Side-chain replacements in an antibody Fv directed at a Rhodomicrobium phosphatase domain protein

The target was a PPM-type phosphatase domain-containing protein from Rhodomicrobium, possibly a single domain of it.

Target sequence: MQKRSPWTRYGDGHAADFEAAGTDYFVIVTDGYLNTRYRMPADRPVDRKTLIEDIDDEIEAIAAAKLARGETTQPMGRRAAQIVIDAGDAAS

Starting Fv, with each chain numbered sequentially: VH: QVQLQETGGGLVQPGGSMKISCVTSGFKKPPIFMSWVRQSPGKGLEWVAEIMRESDGGTTYYAPSVKGRFTVSRDDSQNMVYLQMNNLRAEDTGIYYCAQVVIPGMAMDYWGQGTTVTVSS VL: DIVLTQTPLTLPVSPGQRATISCRASQSVLYNGFNFLNWYQQKPGQPPKLLVHAATTLQSGVPARFSGSGSGTDFTLTIHPVEPEDFATYYCQQTNSTPVTFGGGTKLEIK

Structure prediction before any mutation:
């Protein structure tokens, strides 16, 4: 699975187009994922929105694993499915 | 493969100055935080300084024991972190490690081999 | 400053037994549901090696015989069963506030 577009704001998160084996998927990374993924102490804040581009590889892996388990939603235009990555996906 | 290597340690007299360096390699992007930690016989591990990635603001943090005497800096284009040490004291003697700080939690998951700084008359 | 007190200073154990190392913080290291408490192993002539972060999360490649537990101010590293390669010094670390601080260490020794 490979990212094909920049991250853009989408609802309460960010989204980008991803491809696997010629099929398009819409991957949504929620604010909940970013807040959990980038837990840091109060005295060393970093803008979490700028850090989403540091994690493309881990998002690709999570999205691929969710697709393999069928954790998807209904088709969206030319996209075969949506894949939602949320706070629960960051807990490990 | 991630690697960190410190250089520049040696013998220095009290009141003197020394600059030590850490070269990083194997990271896709510069680490968001880098830290200096020192260790002396019988005193254990002491966090010395920490620096944020330049693109995230480059903020620096210091232990009270070194604040005003030590300056941490980095050059992300060359994968380098530096520690300028001024007005050195005997209690600054030790092995100085650079470490990558991981998020979440600010733990230090990669360490260099260390460089020895000896402050002696 | 958050002071970390490790007990015991020296822990003699035999291979196959359980080792329990305590770390107590002078102030809570819990912030927004996250424990900023880490454990390191150090052998002579080597830098520290991260074993556990976030109090309970094992680093990749760390054997399952290591476990971390606790929250807030009281934390424990447990090794069961102890293997010959586990004889080393163990440090806890808090990262919740600067200055970042380490415990004084616990030396795990062969009995």
């Amino acid at each position: 699975m490979q990212k094909r577009s920049p991250w853009t704001r989408y609802g309460d998160g960010h989204a980008a187009d991803f491809e696997a084996a010629g099929t398009d998927y819409f991957v949504i990374v929620t604010d909940g994922y970013l807040n959990t993924r980038y837990r840091m102490p109060a005295d060393r804040p970093v803008d979490r929105k700028t850090l989403i581009e540091d994690i493309d590889d881990e998002i690709e892996a999570i999205a691929a694993a969710k697709l393999a388990r069928g954790e998807t939603t209904q088709p969206m235009g030319r996209r075969a499915a949506q894949i939602v990555i949320d706070a629960g996906d960051a807990a490990s | 493969q991630v690697q960190l290597q410190e250089t520049g340690g040696g013998l220095v007299q009290p009141g003197g100055s020394m600059k030590i360096s850490c070269v990083t390699s194997g990271f896709k992007k510069p680490p968001i935080f880098m830290s200096w930690v020192r260790q002396s016989p019988g005193k254990g591990l002491e966090w010395v300084a920490e620096i944020m990635r330049e693109s995230d603001g480059g903020t620096t943090y210091y232990a009270p024991s070194v604040k005003g005497r030590f300056t941490v800096s980095r050059d992300d284009s060359q994968n380098m972190v530096y520690l300028q040490m001024n007005n050195l004291r005997a209690e600054d003697t030790g092995i100085y490690y650079c470490a990558q700080v991981v998020i979440p939690g600010m733990a230090m998951d990669y360490w260099g081999q260390g460089t020895t700084v000896t402050v002696s008359s | 400053d958050i002071v970390l007190t490790q007990t015991p200073l020296t822990l003699p154990v035999s291979p196959g037994q359980r080792a329990t190392i305590s770390c107590r913080a002078s102030q809570s290291v819990l912030y927004n549901g996250f424990n900023f408490l880490n454990w390191y192993q150090q052998k002579p002539g080597q830098p520290p090696k991260l074993l556990v972060h976030a109090a309970t999360t094992l680093q990749s490649g760390v054997p399952a015989r290591f476990s971390g537990s606790g929250s807030g101010t009281d934390f424990t590293l447990t090794i069961h069963p102890v293997e010959p390669e586990d004889f080393a010094t163990y440090y806890c670390q808090q990262t919740n506030s600067t200055p970042v601080t380490f415990g004084g260490g616990t030396k795990l020794e062969i009995k």

All structures and statements about binding here come from computation, not from experiment.

Trial 1. VH p.Arg53Leu was predicted to weaken binding relative to the starting design, which served as the template, the best design so far. VH Arg53, in CDR-H2, had formed a salt bridge with Asp54 on a target helix. Leucine, shorter and uncharged, only grazed target Thr50. VH Lys29 also lost its salt bridge to Asp54, and VH Gly105 its backbone hydrogen bond to target Arg39. Extra packing by VH Ile32 and Phe33 apparently could not make up for leaving the aspartate without its positive partners. The replacement was dropped.

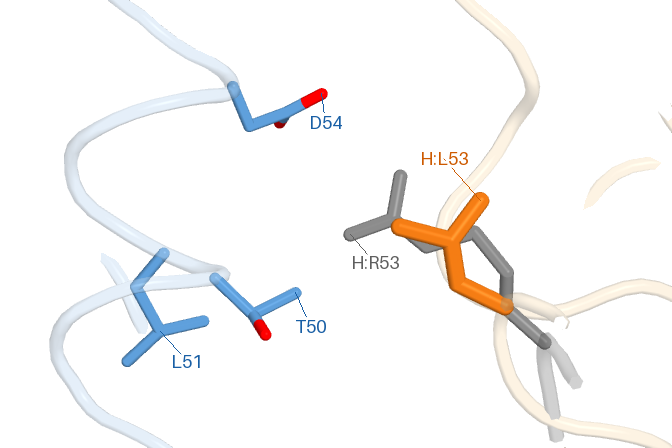
VH p.Arg53Leu beside target Thr50, Leu51 and Asp54, with the old side chain in gray, the new one in orange and target residues in blue. These views use one predicted model apiece and draw its polar contacts as dashes; the text goes by what most predictions agree on, which may be fewer bonds.

Trial 2. Against the target, the variant carrying VH p.Pro104Arg and VL p.Tyr31His/p.Ser97Lys performed worse than the template in the prediction. VH Pro104, in CDR-H3, had rested against target Arg37 and Arg39. The new arginine lay against Arg37 and Tyr38, bringing like charges close together. VL His31 kept the tyrosine's contacts with target Pro41 and Ala42, while VL Lys97 reached Ala42, where serine had only brushed Asp43 and Arg44. VH Lys29 lost its hold on target Asp54. Repulsion from Arg37 was a plausible cost, but no replacement could be blamed individually, and none was kept.

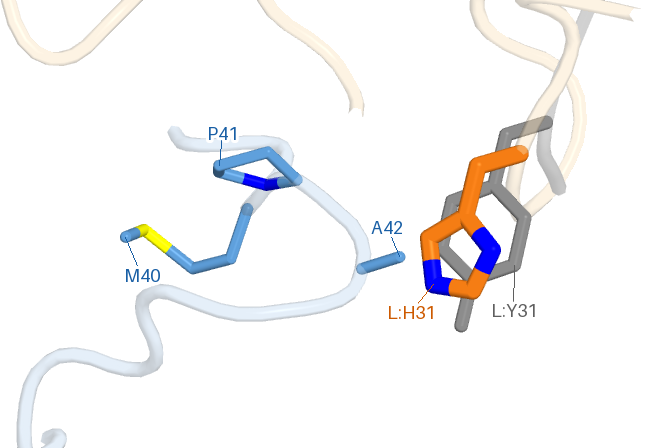
VL p.Tyr31His with target Met40, Pro41 and Ala42.

Trial 3. The bottom line on VL p.Tyr31His/p.Phe34Arg/p.Ser97Lys was much poorer predicted binding. VL His31 and Lys97 made the same contacts as in the preceding trial. VL Arg34, in CDR-L1, lay against target Arg39 as the phenylalanine had, but put a positive charge where a neutral ring had been, which may have been unfavorable. VL Asn96 gained hydrogen bonding to the backbone of target Ala42, whereas VH Lys29, Ile32 and Met52 lost packing against target Asp54, Leu51 and Val46, respectively. The individual effects could not be separated, and the template stayed as it was.

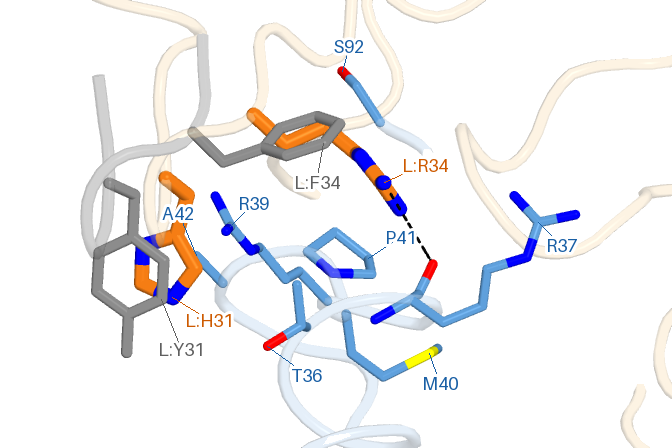
VL p.Tyr31His/p.Phe34Arg near target Arg37, Arg39, Met40, Pro41 and Ala42.

Trial 4. VH p.Glu50Tyr greatly weakened modelled binding. VH Glu50, in CDR-H2, had formed a salt bridge with Arg44 in the target's loop. Tyrosine still hydrogen-bonded to that arginine and lay against it, and the backbone of VL Asn96 also bonded to it, although VH Met52 lost contact with target Val46. A neutral hydroxyl can accept a hydrogen bond but cannot balance a charge, so the result suggested that an arginine surrounded by binder residues needed an acidic partner. Glutamate was retained.

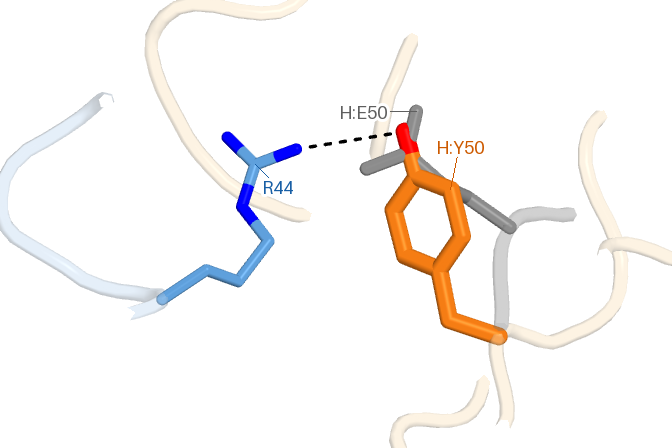
VH p.Glu50Tyr with target Arg44.

Trial 5. The VH p.Pro104Phe variant was computed to perform far worse than the template. Proline had touched both target Arg37 and Arg39, whereas phenylalanine touched only Arg39. Elsewhere, VH Lys29, Ile32 and Phe33 lost packing against target Asp54, Leu51 and Arg44, despite new contacts with Val46 and Thr50. Proline is compact and restricts the backbone, so it may have held CDR-H3 in a shape that suited the target, a role that neither phenylalanine nor the earlier arginine could fill. It stayed in place.

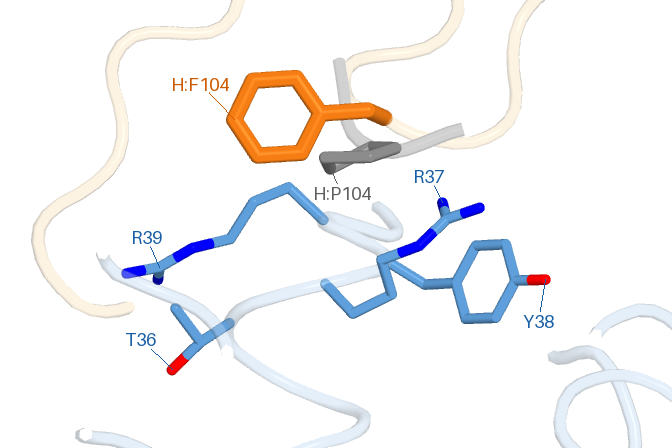
VH p.Pro104Phe with target Thr36, Arg37, Tyr38 and Arg39.

Trial 6. For VL p.Thr95Ile, the verdict was poorer predicted binding. This CDR-L3 residue hydrogen-bonded to target Arg44 through its backbone, and the bond survived. The losses lay elsewhere: VL Thr98 no longer rested against Arg44, VH Ile103 lost its backbone bond to target Arg37, and VH Ile32 left target Leu51. VH Phe33 and Glu50 gained some packing. The larger, nonpolar side chain may have disturbed its neighbors, but its own contact did not explain the result. The replacement was set aside.

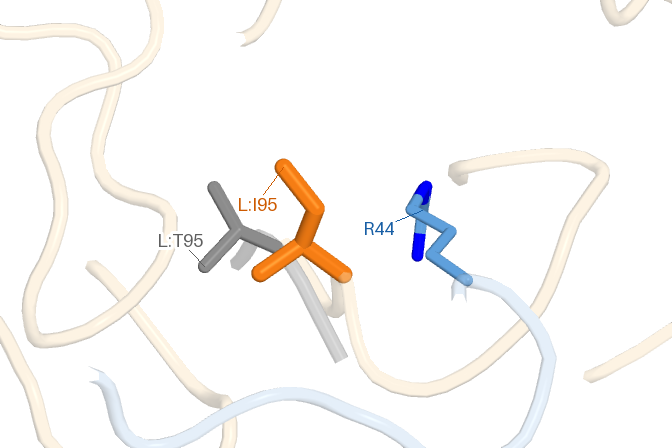
VL p.Thr95Ile with target Arg44.

Trial 7. VH p.Lys28Arg had essentially no effect on predicted binding. Lysine at this CDR-H1 position had formed a salt bridge with Asp57 on the target helix, and arginine did the same, leaving the other contacts unchanged. Both side chains are long and positive, and the site appeared to accept either way of presenting the charge. The template kept its lysine.

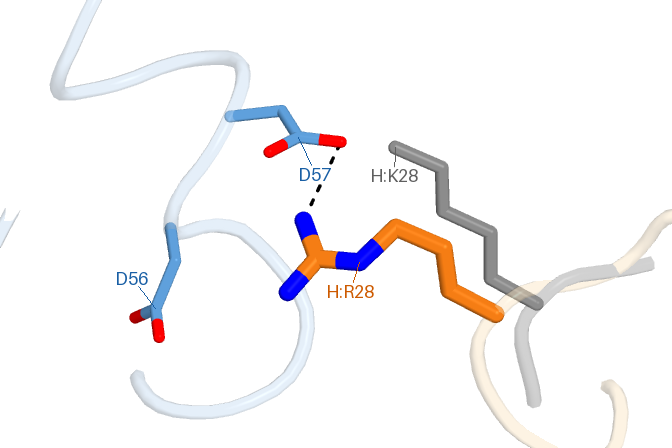
VH p.Lys28Arg with target Asp56 and Asp57.

Trial 8. In the model, the VH p.Phe33Arg variant fared far worse than the template. VH Phe33, in CDR-H1, had lain against target Arg44 and Val46. The variant could not be placed reliably on the target, so no new contacts could be described. Exchanging a hydrophobic ring for a positive charge beside an arginine and a valine would probably both cost nonpolar packing and introduce repulsion. The replacement was discarded.

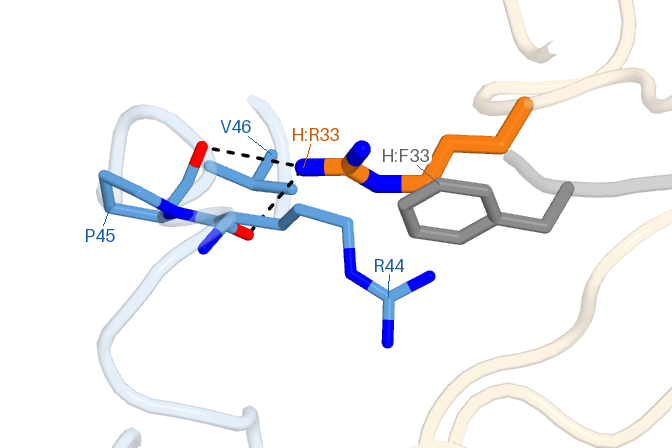
VH p.Phe33Arg with target Arg44, Pro45 and Val46.

Trial 9. The outcome for VL p.Phe34Leu was improved predicted binding. Leucine lay against target Arg39 as phenylalanine had, and VH Phe33 and Met106 both gained contact with target Met40. In exchange, Arg39 lost its packing with VH Pro104 and its hydrogen bonds to the backbones of VH Gly105 and VL Asn32. The smaller nonpolar side chain may have let the target loop settle differently, with hydrophobic contact around Met40 outweighing those losses. This variant became the template.

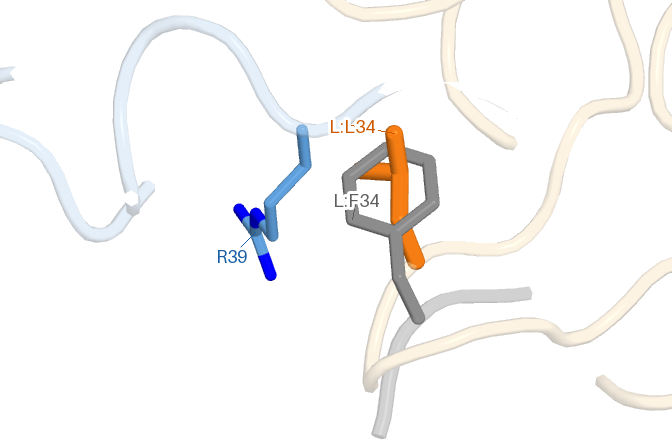
VL p.Phe34Leu with target Arg39.

Trial 10. VH p.Asp56Thr was predicted to weaken binding relative to the new template. VH Asp56, in CDR-H2, had made only glancing contact with target Thr50 and Leu51, while threonine sat firmly against Thr50. VH Ile32 exchanged its contact with target Leu51 for contacts with Val46, Thr50 and Asp54, and VH Lys29 lost packing against Asp54. The rearrangement along the helix may have cost more than the added contact supplied. The replacement was not carried forward.

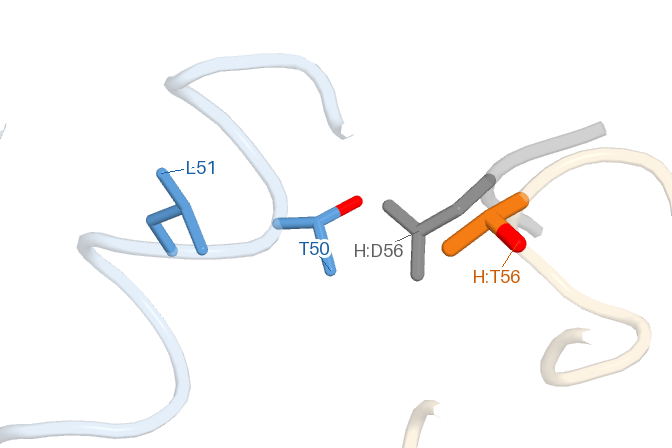
VH p.Asp56Thr with target Thr50 and Leu51.

Trial 11. Tested on the template containing VL Leu34, the VL p.Thr95Ile variant performed far worse than that template in the prediction. As in trial 6, the backbone hydrogen bond to target Arg44 persisted, VH Glu50 gained packing against that arginine, and VL Thr98 lost it. These modest shifts did not explain the size of the decline. Its recurrence in a second background nevertheless suggested that the small, polar threonine helped shape the site around Arg44, and threonine was retained.

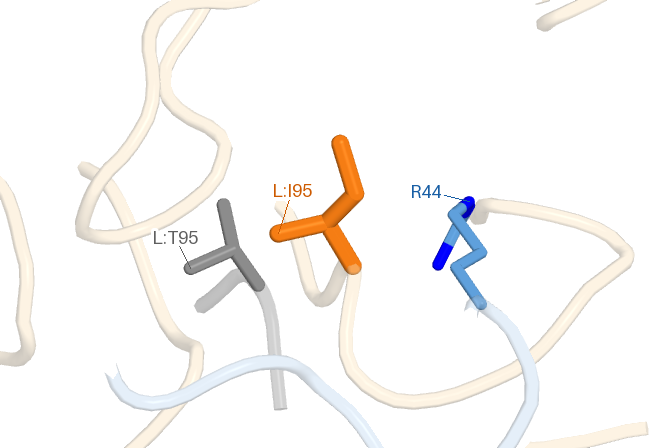
VL p.Thr95Ile with target Arg44.

Trial 12. The bottom line on VL p.Tyr31Leu was that predicted binding was about unchanged. Tyrosine at this CDR-L1 position had covered target Pro41 and Ala42, and leucine covered only Pro41. VH Met106 lost contact with target Met40, but VH Asp56 gained contact with Val46, and the framework residue VH Tyr61 hydrogen-bonded to the backbone of Asp43. Gains and losses appeared to cancel, suggesting that an aromatic ring was not essential here. The template was unchanged.

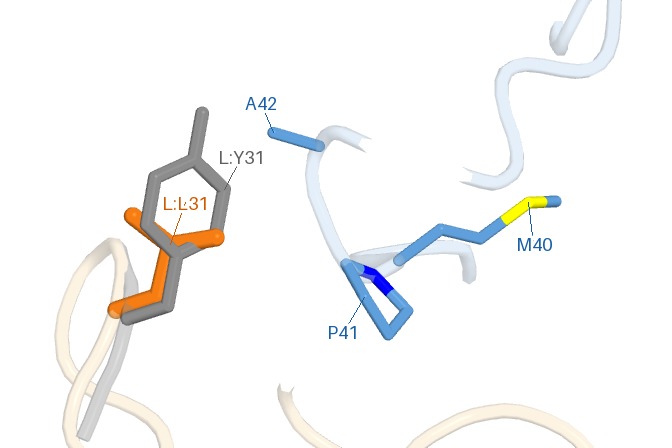
VL p.Tyr31Leu with target Met40, Pro41 and Ala42.

Trial 13. VH p.Glu50Lys/p.Asp56Tyr together with VL p.Leu34Val greatly weakened computed binding. The model gave no dependable arrangement of the complex, so only the former contacts were known. Lysine reversed the charge that had paired with target Arg44, tyrosine added bulk near target Thr50 and Leu51, and valine shortened the side chain that had met target Arg39. Trial 4 made the lost acid a likely contributor, although the other replacements could also have mattered. None was kept.

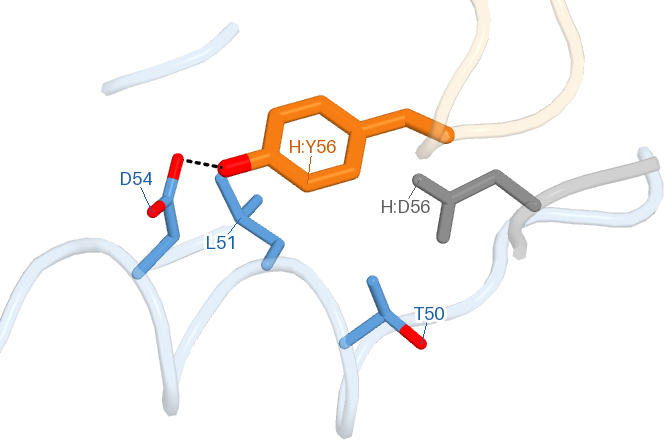
VH p.Asp56Tyr with target Thr50, Leu51 and Asp54.

Trial 14. Against the target, the VH p.Ile32Pro variant was expected to do worse than the template. VH Ile32, in CDR-H1, had made a hydrophobic contact with target Leu51, whereas proline only skimmed Leu51 and Asp54. Nearby VH Lys29 lost packing against Asp54, although VH Pro104 gained contact with target Arg37. Proline probably lacked the reach to cover the leucine, and its constrained backbone may also have altered the loop. Isoleucine stayed.

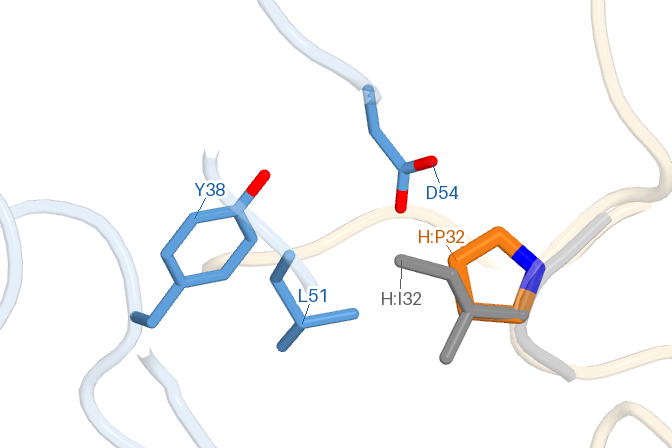
VH p.Ile32Pro with target Tyr38, Leu51 and Asp54.

Trial 15. For VH p.Phe33Asn/p.Asp56Glu combined with VL p.Gly33Asp, the verdict was much poorer predicted binding. VH Phe33 had lain against target Met40 and Val46, but asparagine made no lasting contact. VH Glu56 reached target Thr50 and hydrogen-bonded to it, and VL Asp33 kept the glycine's backbone bond to target Arg39. VH Met106 also lost Met40, VH Ile32 lost target Leu51, and VL Thr98 lost target Arg44. Removal of the hydrophobic ring was a plausible cause, consistent with trial 8, but it was not isolated. The combination was dropped.

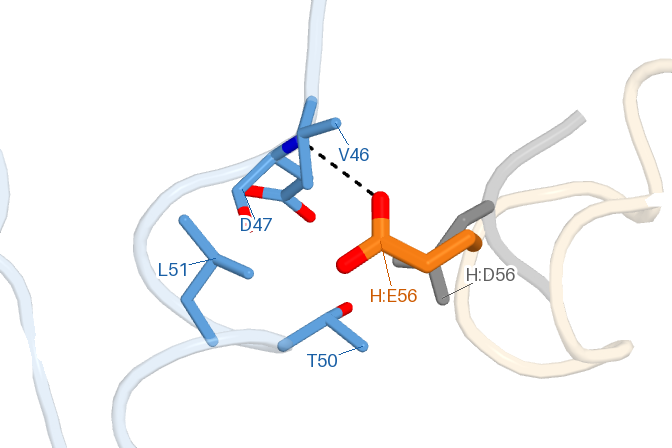
VH p.Asp56Glu with target Val46, Asp47, Thr50 and Leu51.

Trial 16. VH p.Pro104Asp/p.Met106Phe together with VL p.Ser97Gln was predicted to weaken binding sharply. Where proline had lightly touched target Arg37 and Arg39, VH Asp104 lay against Tyr38 and formed no salt bridge with either arginine. VH Phe106 kept the methionine's contacts with target Met40 and Pro41 and added Arg44, while VL Gln97, like serine, remained marginal. VH Ile103 lost its backbone bond to Arg37, VH Phe33 lost Met40, and VH Ile32 lost target Leu51. A change in CDR-H3 shape would fit the earlier proline replacements, though the blame could not be assigned. The template stood.

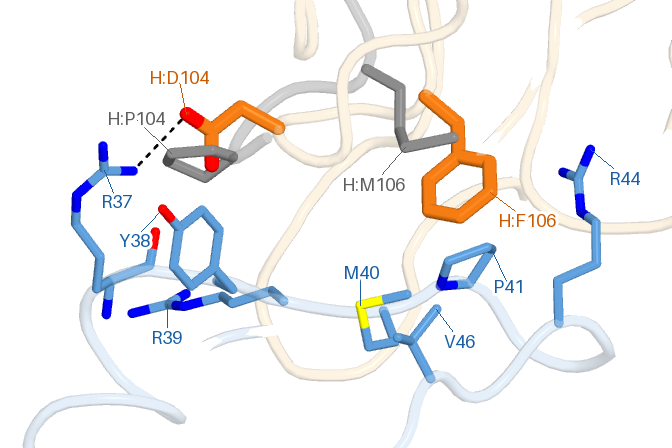
VH p.Pro104Asp/p.Met106Phe with target residues including Arg37, Tyr38, Met40, Pro41 and Arg44.

Trial 17. The VH p.Phe33Trp/p.Asp56Asn/p.Ile103Thr variant performed better than the template in the prediction. VH Trp33 kept the contacts with target Met40 and Val46, using a larger ring. VH Asn56 hydrogen-bonded to target Thr50, which aspartate had only brushed. VH Thr103, in CDR-H3, gave up isoleucine's contact with Met40 but kept the packing against target Tyr38 and the backbone bond to Arg37, and added a side-chain hydrogen bond to Arg37. VH Ile32 gained contact with target Asp54 while keeping Leu51. New polar bonds alongside preserved aromatic packing may explain the gain, although no replacement could be credited alone. All were carried forward.

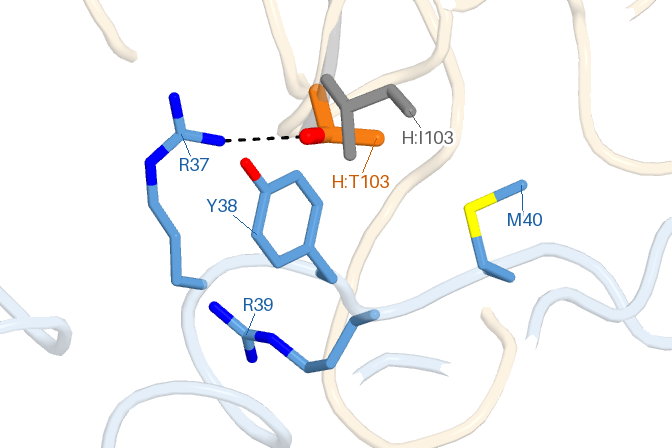
VH p.Ile103Thr with target Arg37, Tyr38, Arg39 and Met40.

The best design overall carried VH p.Phe33Trp/p.Asp56Asn/p.Ile103Thr and VL p.Phe34Leu. It was predicted to bind better than the starting Fv, and its interface was modelled with confidence.

Final sequence: VH: QVQLQETGGGLVQPGGSMKISCVTSGFKKPPIWMSWVRQSPGKGLEWVAEIMRESNGGTTYYAPSVKGRFTVSRDDSQNMVYLQMNNLRAEDTGIYYCAQVVTPGMAMDYWGQGTTVTVSS VL: DIVLTQTPLTLPVSPGQRATISCRASQSVLYNGLNFLNWYQQKPGQPPKLLVHAATTLQSGVPARFSGSGSGTDFTLTIHPVEPEDFATYYCQQTNSTPVTFGGGTKLEIK

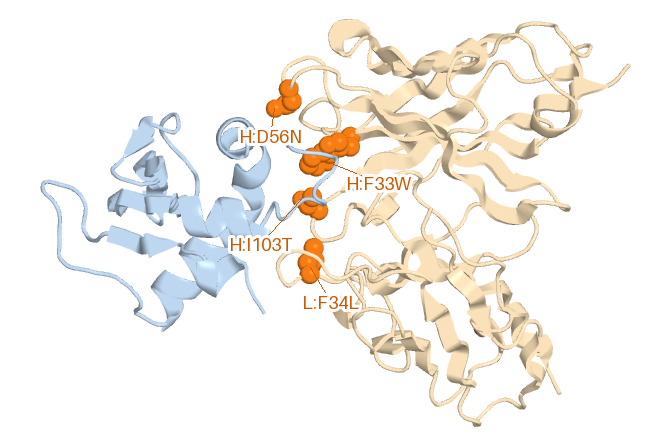
The final complex, with the target in pale blue, the binder in pale orange and side chains that differ from the start as orange spheres.

The predictions favored a binder that gripped the target's loop from Tyr38 to Val46 and the helical residues on either side, with charges matched. Target Arg44 called for an acid at VH position 50, supported by VH Tyr61 and VL Thr95 and Thr98, the last of which also bonded to Asp43. Target Asp54 and Asp57 were met by positive side chains at VH positions 28, 29 and 53, with lysine or arginine serving equally at 28.

Between these charges, the models favored nonpolar cover: an aromatic ring at VH position 33 for target Met40 and Val46, VH Ile32 for Leu51, and leucine rather than phenylalanine at VL position 34 beside Arg39. Tyrosine or leucine at VL position 31 suited target Pro41. Small, neutral hydrogen-bonding residues at VH positions 56 and 103 suited target Thr50 and Arg37, though only as part of a combination, and threonine alone at 56 was unfavorable.

The predictions argued against placing positive charges beside the target's arginines, removing the salt bridges to Arg44 or Asp54, replacing VH Pro104, or putting isoleucine at VL position 95. Added contacts were no guarantee of better predicted binding when they came at the expense of charge pairing or existing hydrophobic packing.